# Nanobody variants against the Protein NO VEIN C-terminal domain-containing protein

The target was the Protein NO VEIN C-terminal domain-containing protein from Actinomycetes.

Target sequence, possibly a single domain: MANSEVERIAIEYVMALERAAGRRPEDVHLQGEPYDIASPPRKIEVKAFGGSARGAAIPLEDRQFQAAREDPDNYYVYVVDNVAREQNATEIRVLHGRALQDLLDRARPHITYWPTFRTGDYDRINHGID

Starting nanobody, numbered sequentially along the chain: DVQLVESGGGLVQPGGSLRLSCVASGFTFSDYYMGWVRQAPGKGLEWVSEILISGFTFYADSVKGRFAISRDNAKNTLYLQMNRLKPEDTAVYYCARGESRSYGYDYAGQGTQVTVSS

A model of the two together, with the target as the first chain:
Amino acid sequence: MANSEVERIAIEYVMALERAAGRRPEDVHLQGEPYDIASPPRKIEVKAFGGSARGAAIPLEDRQFQAAREDPDNYYVYVVDNVAREQNATEIRVLHGRALQDLLDRARPHITYWPTFRTGDYDRINHGID
Amino acid sequence: DVQLVESGGGLVQPGGSLRLSCVASGFTFSDYYMGWVRQAPGKGLEWVSEILISGFTFYADSVKGRFAISRDNAKNTLYLQMNRLKPEDTAVYYCARGESRSYGYDYAGQGTQVTVSS
């Protein structure tokens, strides 16, 4: 199952759980928010795994990390795993409040630089090693 | 045009069973989560059950273990199997289409009456 399908299924699943809990979730991931679902008062970031999330890294973009720090009472990370397995295998774990903040306290940034070798620069640079 | 046509309601004694059907047209059925809502006499709408695009199913506490929602995407049809019916289940049952990206439903059918009485 493709990673994008796993994420889509997990978001759909979380939306349904929020509806069943009596909240009114909206999928806001295309609206530039630093989380996937607005389910007042909860701001929910969904981390989806086809297999087990046990011991897995849970990457957060910088703006997600900052949002979680800025609103610790309302920012939630829902970890949904075993999505690629049979439906009754899917599990969800909710990181919130002190548990989330403790996890964030241990996080270290992973910075990668991705300069583009633009065609103009490529064409201008001389061939060879000398 | 979006159309949802419910059927299968009727009069049944407590402990009995009914199977509701909802035939959908005017949209790509398999792209939407679908649900059942009901309205008892003199009451507001009550959410009953829904089934996701992925096939996950969800139920109100009042019907868990007694009702089973299912869908047949090849027939554009949503089902609700209702077992061990109680007088409290008496209502008009509506088939509803899930809203894209939101918590609500944007279309519902005209409903089918279920009456559970001795």
């Amino acid at each position: 199952m493709a990673n994008s399908e796993v994420e889509r299924i997990a978001i759909e699943y979380v939306m349904a759980l929020e509806r069943a809990a009596g909240r009114r979730p909206e999928d806001v991931h295309l609206q530039g928010e630093p989380y996937d679902i607005a389910s007042p008062p909860r701001k929910i970031e969904v981390k989806a795994f086809g297999g087990s999330a046990r011991g897995a890294a849970i990457p957060l973009e910088d703006r997600q990390f900052q949002a979680a720090r800025e609103d610790p009472d309302n920012y939630y990370v829902y970890v949904v795993d075993n999505v690629a397995r049979e439906q009754n295998a899917t599990e969800i774990r909710v990181l919130h409040g002190r548990a989330l903040q403790d996890l964030l306290d241990r996080a270290r940034p992973h910075i990668t630089y991705w300069p583009t070798f633009r065609t103009g620069d490529y064409d201008r640079i001389n061939h060879g090693i000398d | 045009d979006v159309q949802l046509v419910e059927s299968g309601g009727g009069l049944v004694q407590p402990g009995g069973s009914l199977r509701l059907s909802c035939v959908a047209s005017g949209f790509t059925f398999s792209d939407y989560y679908m649900g059942w809502v009901r309205q008892a006499p003199g009451k507001g709408l009550e959410w009953v059950s829904e089934i996701l695009i992925s096939g996950f199913t969800f139920y109100a506490d009042s019907v868990k273990g007694r009702f089973a929602i299912s869908r047949d995407n090849a027939k554009n049809t949503l089902y609700l199997q209702m077992n061990r019916l109680k007088p409290e289940d008496t209502a008009v049952y509506y088939c509803a289409r899930g809203e894209s990206r939101s918590y609500g439903y944007d279309y519902a059918g005209q409903g089918t009456q279920v009456t559970v009485s001795s």

All structures and effects on binding were computed rather than measured, with each verdict reflecting how a structure prediction model rated the interface.

1. The first step made L52K+G55A in the binder. L52 rested against the target's E12 and A16, while G55 only grazed target Q87. The pair was predicted to weaken binding sharply, so the starting nanobody remained the working design. The variant could not be placed reliably on the target. Lysine may be costly to bury beside the small, nonpolar A16, although the added methyl group at 55 could also have mattered.

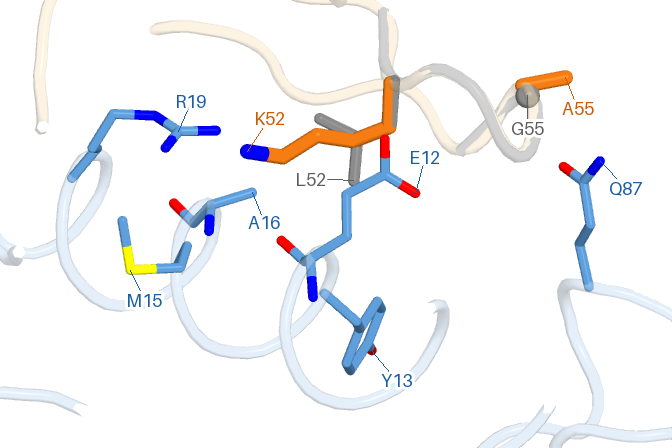
L52K+G55A near target E12, A16 and Q87, with old side chains in gray, new ones in orange and target residues in blue. Only one of the repeated predictions is pictured each time, with dashes for its possible hydrogen bonds; only those that persist from model to model count as bonds in the text.

2. R101E+Y103M changed two residues that formed backbone-to-backbone hydrogen bonds with a target loop, R101 with D27 and Y103 with P25. Y103 also lay against target R19 and R24. Predicted binding became far weaker, and the mutations were dropped. No dependable bound structure emerged. Glutamate could be repelled by D27, and methionine lacks the broad ring that can lie along arginine side chains.

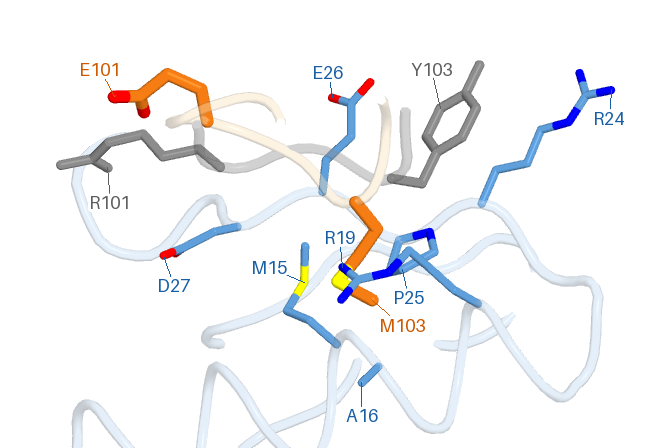
R101E+Y103M beside target R19, R24, P25 and D27.

3. E50Q+Y103E altered two partners of target R19: E50 formed a salt bridge with it, and Y103 leaned on it as well as on R24 and P25. This step was predicted to weaken binding greatly and was not kept. The binder's placement was uncertain. Removing both a complementary charge and an aromatic surface probably left R19 poorly matched.

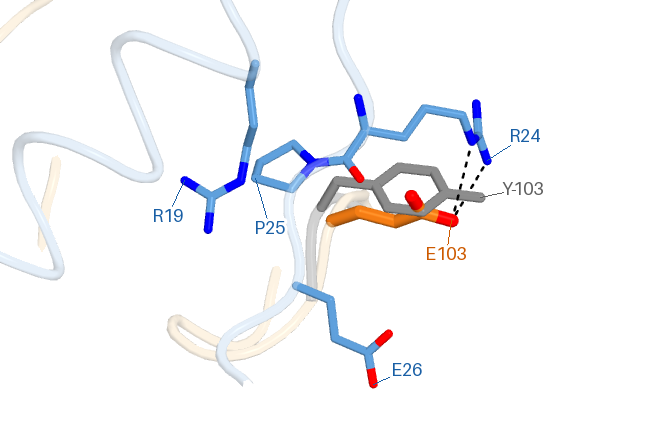
Y103E among target R19, R24, P25 and E26.

4. Next came I53R+G55Y. I53 had a backbone hydrogen bond to target E12, and G55 scarcely reached target Q87. The pair was predicted to strengthen binding and became the working design. R53 formed a salt bridge with E12, despite lying near the target's positive R8, and Y55 made a backbone hydrogen bond to Q87. Binder S54 lost its hydrogen bonds to E12. A positive charge beside that glutamate plausibly offset the loss, though the two mutations were not tested separately.

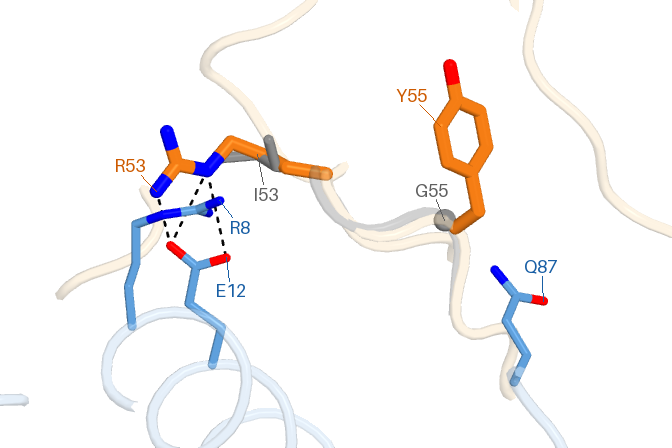
I53R+G55Y with target R8, E12 and Q87.

5. R53K+F58V replaced the arginine paired with target E12 and a phenylalanine that covered Y13, A16 and L17 on the target helix. Modelled binding strengthened, and both mutations were carried forward. K53 lay against E12, still near R8, while V58 touched only L17. Elsewhere, binder W47 met target A20, binder L52 reached Y13, and binder T57 gained a backbone hydrogen bond to target Q87. The smaller residue at 58 may have let its neighbors settle closer, but the lysine could have contributed too.

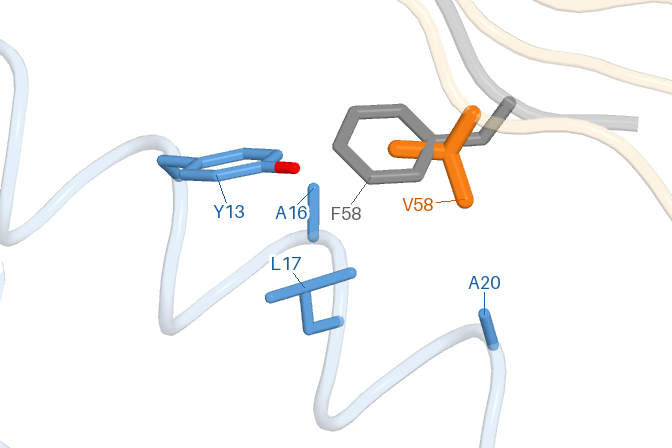
F58V facing target Y13, A16, L17 and A20.

6. Before L52H+S100Y, L52 sat against target E12, Y13 and A16, and S100 only brushed target E12, M15 and R19. The prediction was a large weakening of binding, which left the working design unchanged. There was no trustworthy complex to inspect. Histidine is more polar and rigid than leucine, and a tyrosine at 100 may have crowded the helix.

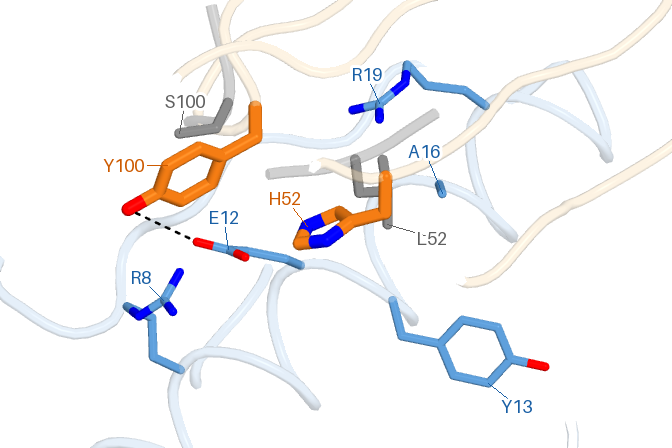
L52H+S100Y near target E12, Y13, A16 and R19.

7. F56M+T57I changed adjacent residues. F56 nestled among target I9, Y13, Q87 and T90, and T57 made its backbone hydrogen bond to Q87. The mutations were predicted to weaken binding severely and were discarded. No clear binding orientation was found. Flexible methionine may fill the site less well than a flat ring, and isoleucine may have disturbed the neighboring backbone.

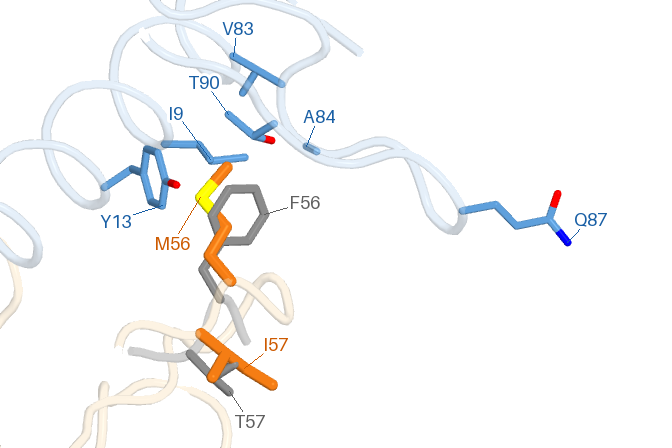
F56M+T57I with target I9, Y13, Q87 and T90.

8. K53E+Y103D introduced two acidic side chains. K53 had touched target E12 near R8, while Y103 spanned target R19, R24, P25 and E26. Binding was expected to weaken greatly, so neither mutation was retained. E53 placed a negative charge beside E12. D103 gained a salt bridge with R24 but lost the contacts with R19 and E26 and the backbone hydrogen bond to P25. Repulsion and reduced coverage of the loop probably outweighed the new ion pair.

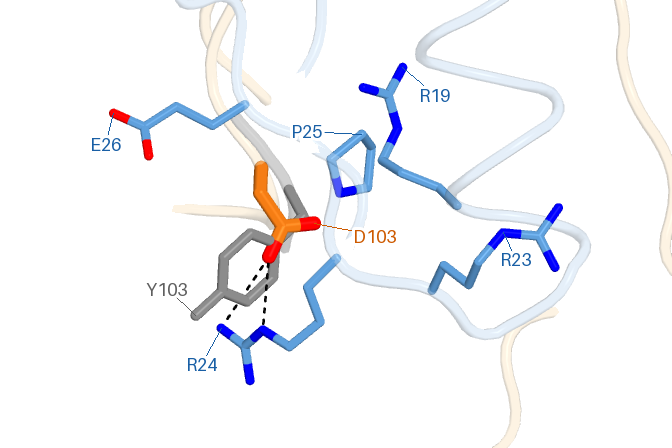
Y103D beside target R19, R24, P25 and E26.

9. Y33K+E50Q involved target R19, which lay against Y33 and formed a salt bridge with E50. A steep weakening of binding was predicted, and the working design stayed as it was. The variant had no convincing bound arrangement. Adding a positive charge beside an arginine while removing its negative partner is a likely explanation. As in step 3, the share due to E50Q could not be separated.

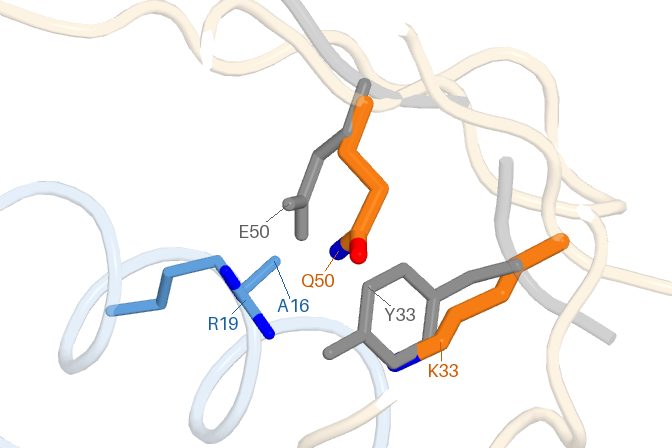
Y33K+E50Q near target A16 and R19.

10. Y55G+R101T restored the starting glycine and shortened an arginine. By now Y55 only skimmed target Q87, whereas R101 engaged target D27 through packing, a backbone hydrogen bond and a salt bridge. This combination was predicted to strengthen binding and became the working design. T101 kept the packing and backbone bond without the salt bridge, G55 remained marginal to Q87, and binder S54 regained its backbone hydrogen bond to target E12. Glycine may have eased the turn around S54, and the charge at 101 appeared dispensable.

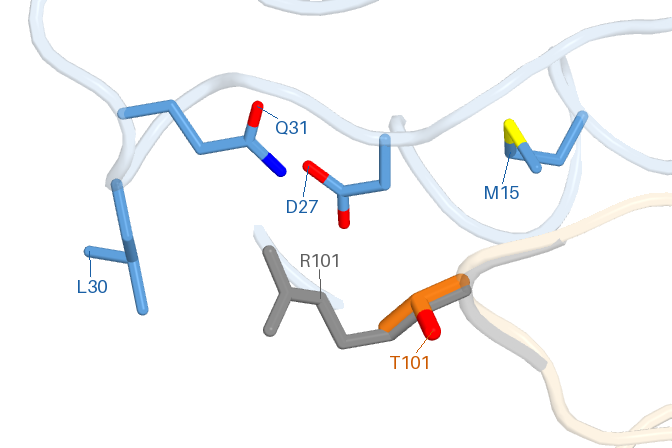
R101T with target M15, D27, L30 and Q31.

11. In S54K+Y103N, the original serine touched target I9 and hydrogen-bonded to target E12, and the tyrosine covered target R19 and the loop from R24 to E26. Computed binding was far weaker, and the pair was set aside. With no reliable placement, the cause could only be inferred: lysine may not reproduce serine's short-range hydrogen bonds, and asparagine offers much less surface than tyrosine.

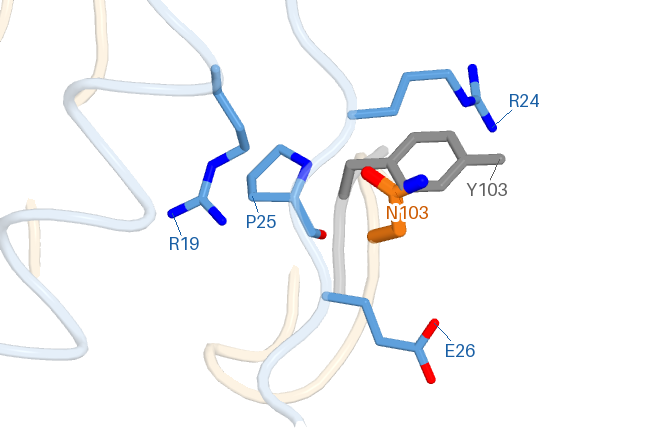
Y103N among target R19, R24, P25 and E26.

12. S54W+T101N exchanged the serine beside target I9 and E12 and the threonine bonded to the backbone of target D27. It was predicted to weaken binding markedly and was not adopted. W54 touched I9, E12 and target R85 and still hydrogen-bonded to E12, while N101 preserved the D27 contacts. Binder K53 traded its backbone bond to E12 for a salt bridge, and binder Y103 lost contact with target E26. The bulky tryptophan may have strained the fit, but the contacts did not explain so large a loss.

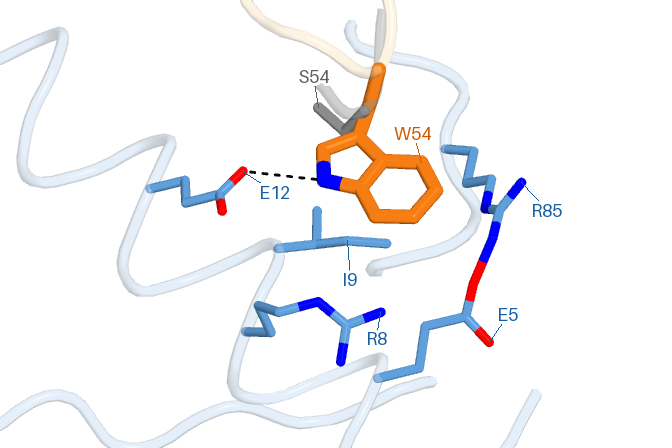
S54W near target R8, I9, E12 and R85.

13. E50D+F56P shortened the acid paired with target R19 and replaced the ring lying among target I9, Y13, Q87 and T90. The model predicted much weaker binding, so the working design was retained. It gave no credible complex. Aspartate might not reach R19 as well, while proline both removes the aromatic surface and restricts the backbone.

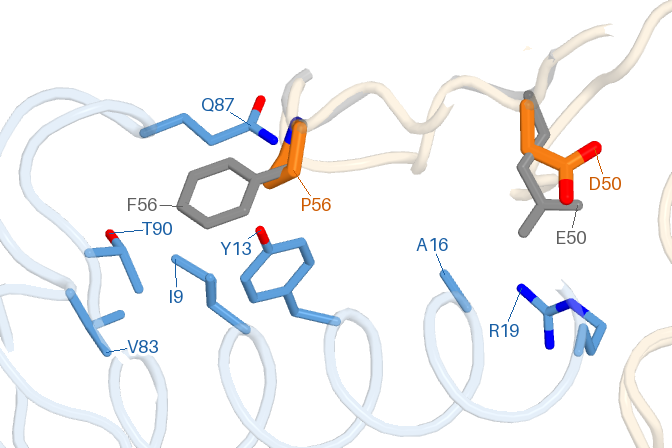
E50D+F56P with target I9, Y13, R19, Q87 and T90.

14. T101H+Y103W put larger side chains on the residues bonded to the backbone of target D27 and P25. T101 also rested on D27, and Y103 on R19, R24, P25 and E26. Predicted binding weakened, and the step was not kept. Both backbone bonds survived, but H101 no longer packed against D27 and W103 did not touch E26. A looser fit along the target loop may account for the difference.

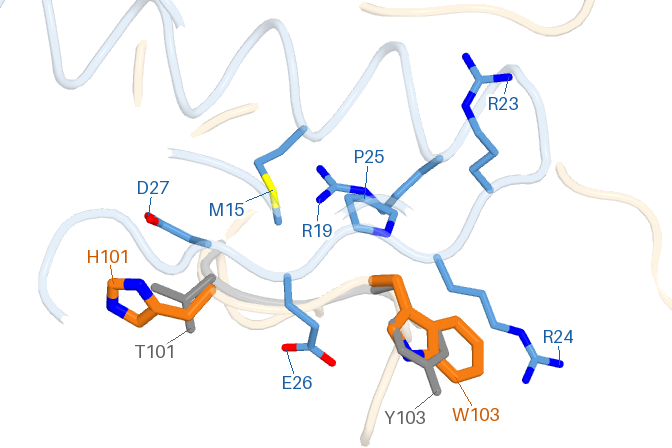
T101H+Y103W along target R19, R24, P25, E26 and D27.

15. Y33F+T101R removed a hydroxyl group and brought back the earlier arginine. Y33 both touched and hydrogen-bonded to target R19, and T101 lay against target D27. These mutations were predicted to weaken binding and were left out. F33 still touched R19 without the hydrogen bond, R101 kept the D27 contacts but formed no salt bridge, and binder S102 lost its hydrogen bond to target E26. The missing polar contacts were a plausible cause.

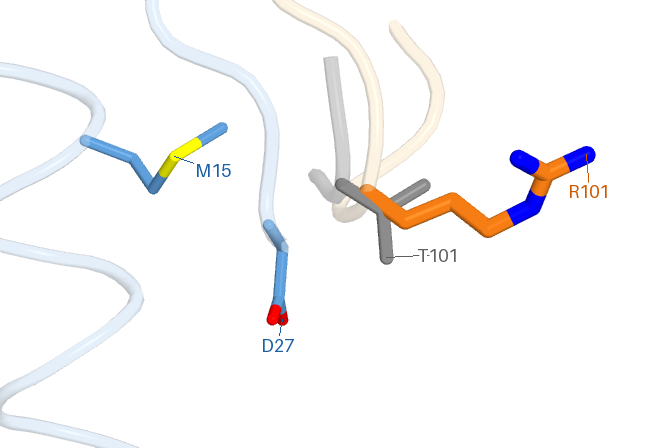
T101R beside target M15 and D27.

16. F56R+V58I acted on a largely nonpolar patch, where F56 contacted target I9, Y13, Q87 and T90 and V58 touched target L17. Binding weakened drastically in the prediction, and the working design stood. The bound geometry was unresolved. Burying a charge in the phenylalanine's site seemed the likelier problem, although the extra bulk at 58 could not be excluded.

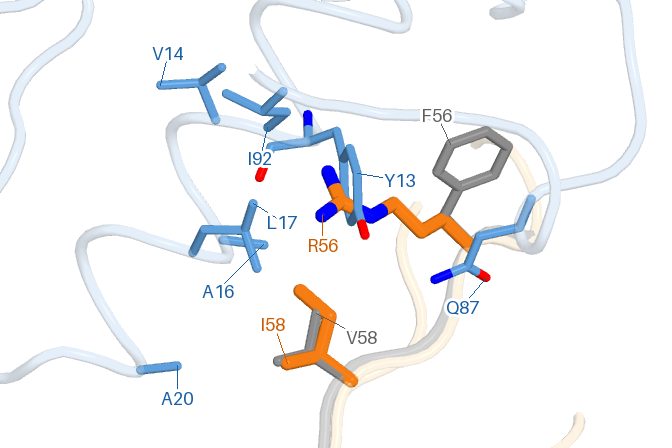
F56R+V58I facing target Y13, A16, L17 and Q87.

17. Y103W+G104R changed the tyrosine covering target R19 and the R24 to E26 loop, together with a glycine that hardly reached R19. Predicted binding was essentially unchanged, and the working design was not replaced. W103 kept the tyrosine's contacts and added a hydrogen bond to E26, while R104 found no consistent partner on the target. Tryptophan therefore seemed acceptable here, suggesting that histidine, or the particular combination, was responsible in step 14.

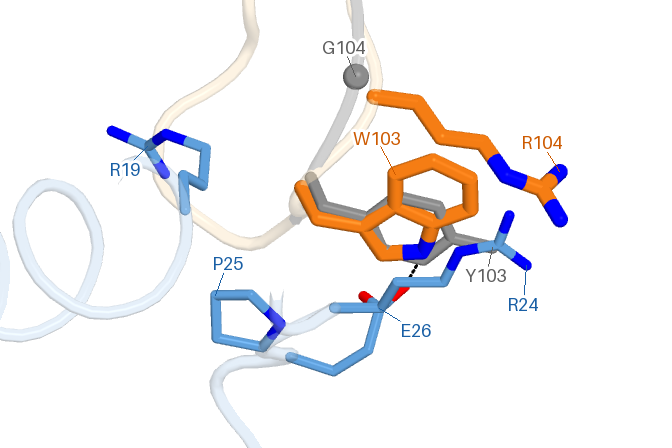
Y103W+G104R near target R19, R24, P25 and E26.

18. F56W+Y103E enlarged the ring among target I9, Y13, Q87 and T90 and replaced the ring over target R19, R24, P25 and E26. The pair was predicted to weaken binding and was not carried forward. W56 kept its neighbors and also reached target V83. E103 formed a salt bridge with R24 and held the P25 backbone bond, but packed only against R24. As in step 8, an ion pair probably failed to make up for lost aromatic contact, and the effect of W56 alone remained unknown.

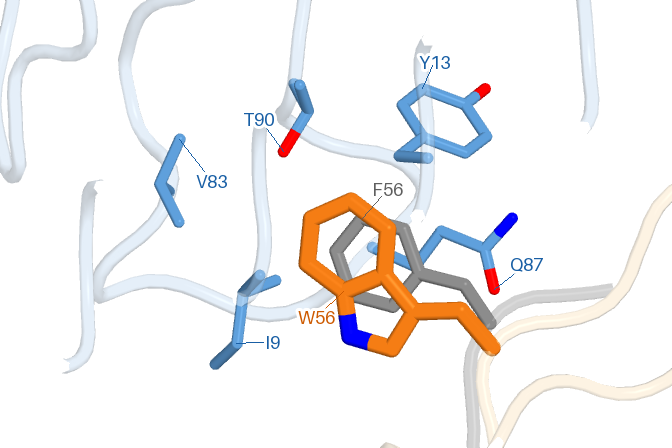
F56W among target I9, Y13, V83, Q87 and T90.

The best design overall was the working design from step 10, which differed from the start by I53K+F58V+R101T. It was predicted to bind far more strongly than the starting nanobody, with moderate confidence in the modelled interface.

Final nanobody sequence: DVQLVESGGGLVQPGGSLRLSCVASGFTFSDYYMGWVRQAPGKGLEWVSEILKSGFTVYADSVKGRFAISRDNAKNTLYLQMNRLKPEDTAVYYCARGESTSYGYDYAGQGTQVTVSS

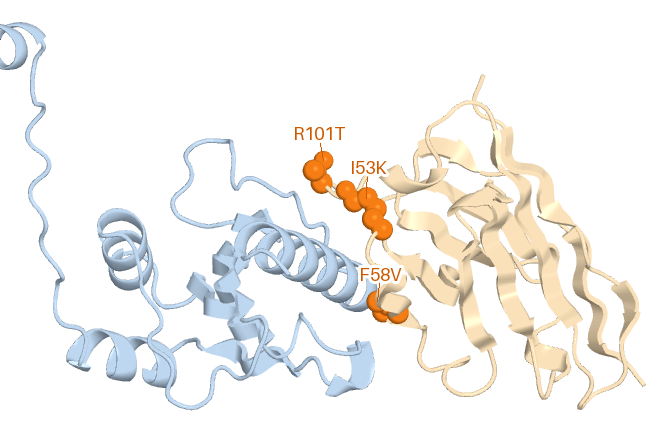
The final complex, with the target in pale blue, the binder in pale orange and side chains that differ from the start as orange spheres.

The predictions favored a binder that covers the target helix from I9 to A20 and grips the loops on either side. On the helix, that meant leucine at binder position 52, an aromatic ring at 56 against target I9 and Y13, and a compact valine at 58, with W47 alongside. Target E12 was best matched by a positive residue at 53 and a small hydrogen-bonding serine at 54, next to glycine at 55. Target R19 was served by glutamate at 50 and tyrosine at 33. Along the target loop from R24 to D27, the favored arrangement used backbone hydrogen bonds from 101 and 103, with threonine at 101, a hydrogen-bonding serine at 102 and a large aromatic residue at 103.

Because every step paired two mutations, these preferences for single positions are inferences. The predictions argued against polar or charged replacements at 52, loss of the ring at 56 or 103, bulky residues at 54, acids facing target E12 or D27, and removal of the charge or hydroxyl group that meets target R19. They also discouraged trading broad aromatic contact for a new salt bridge.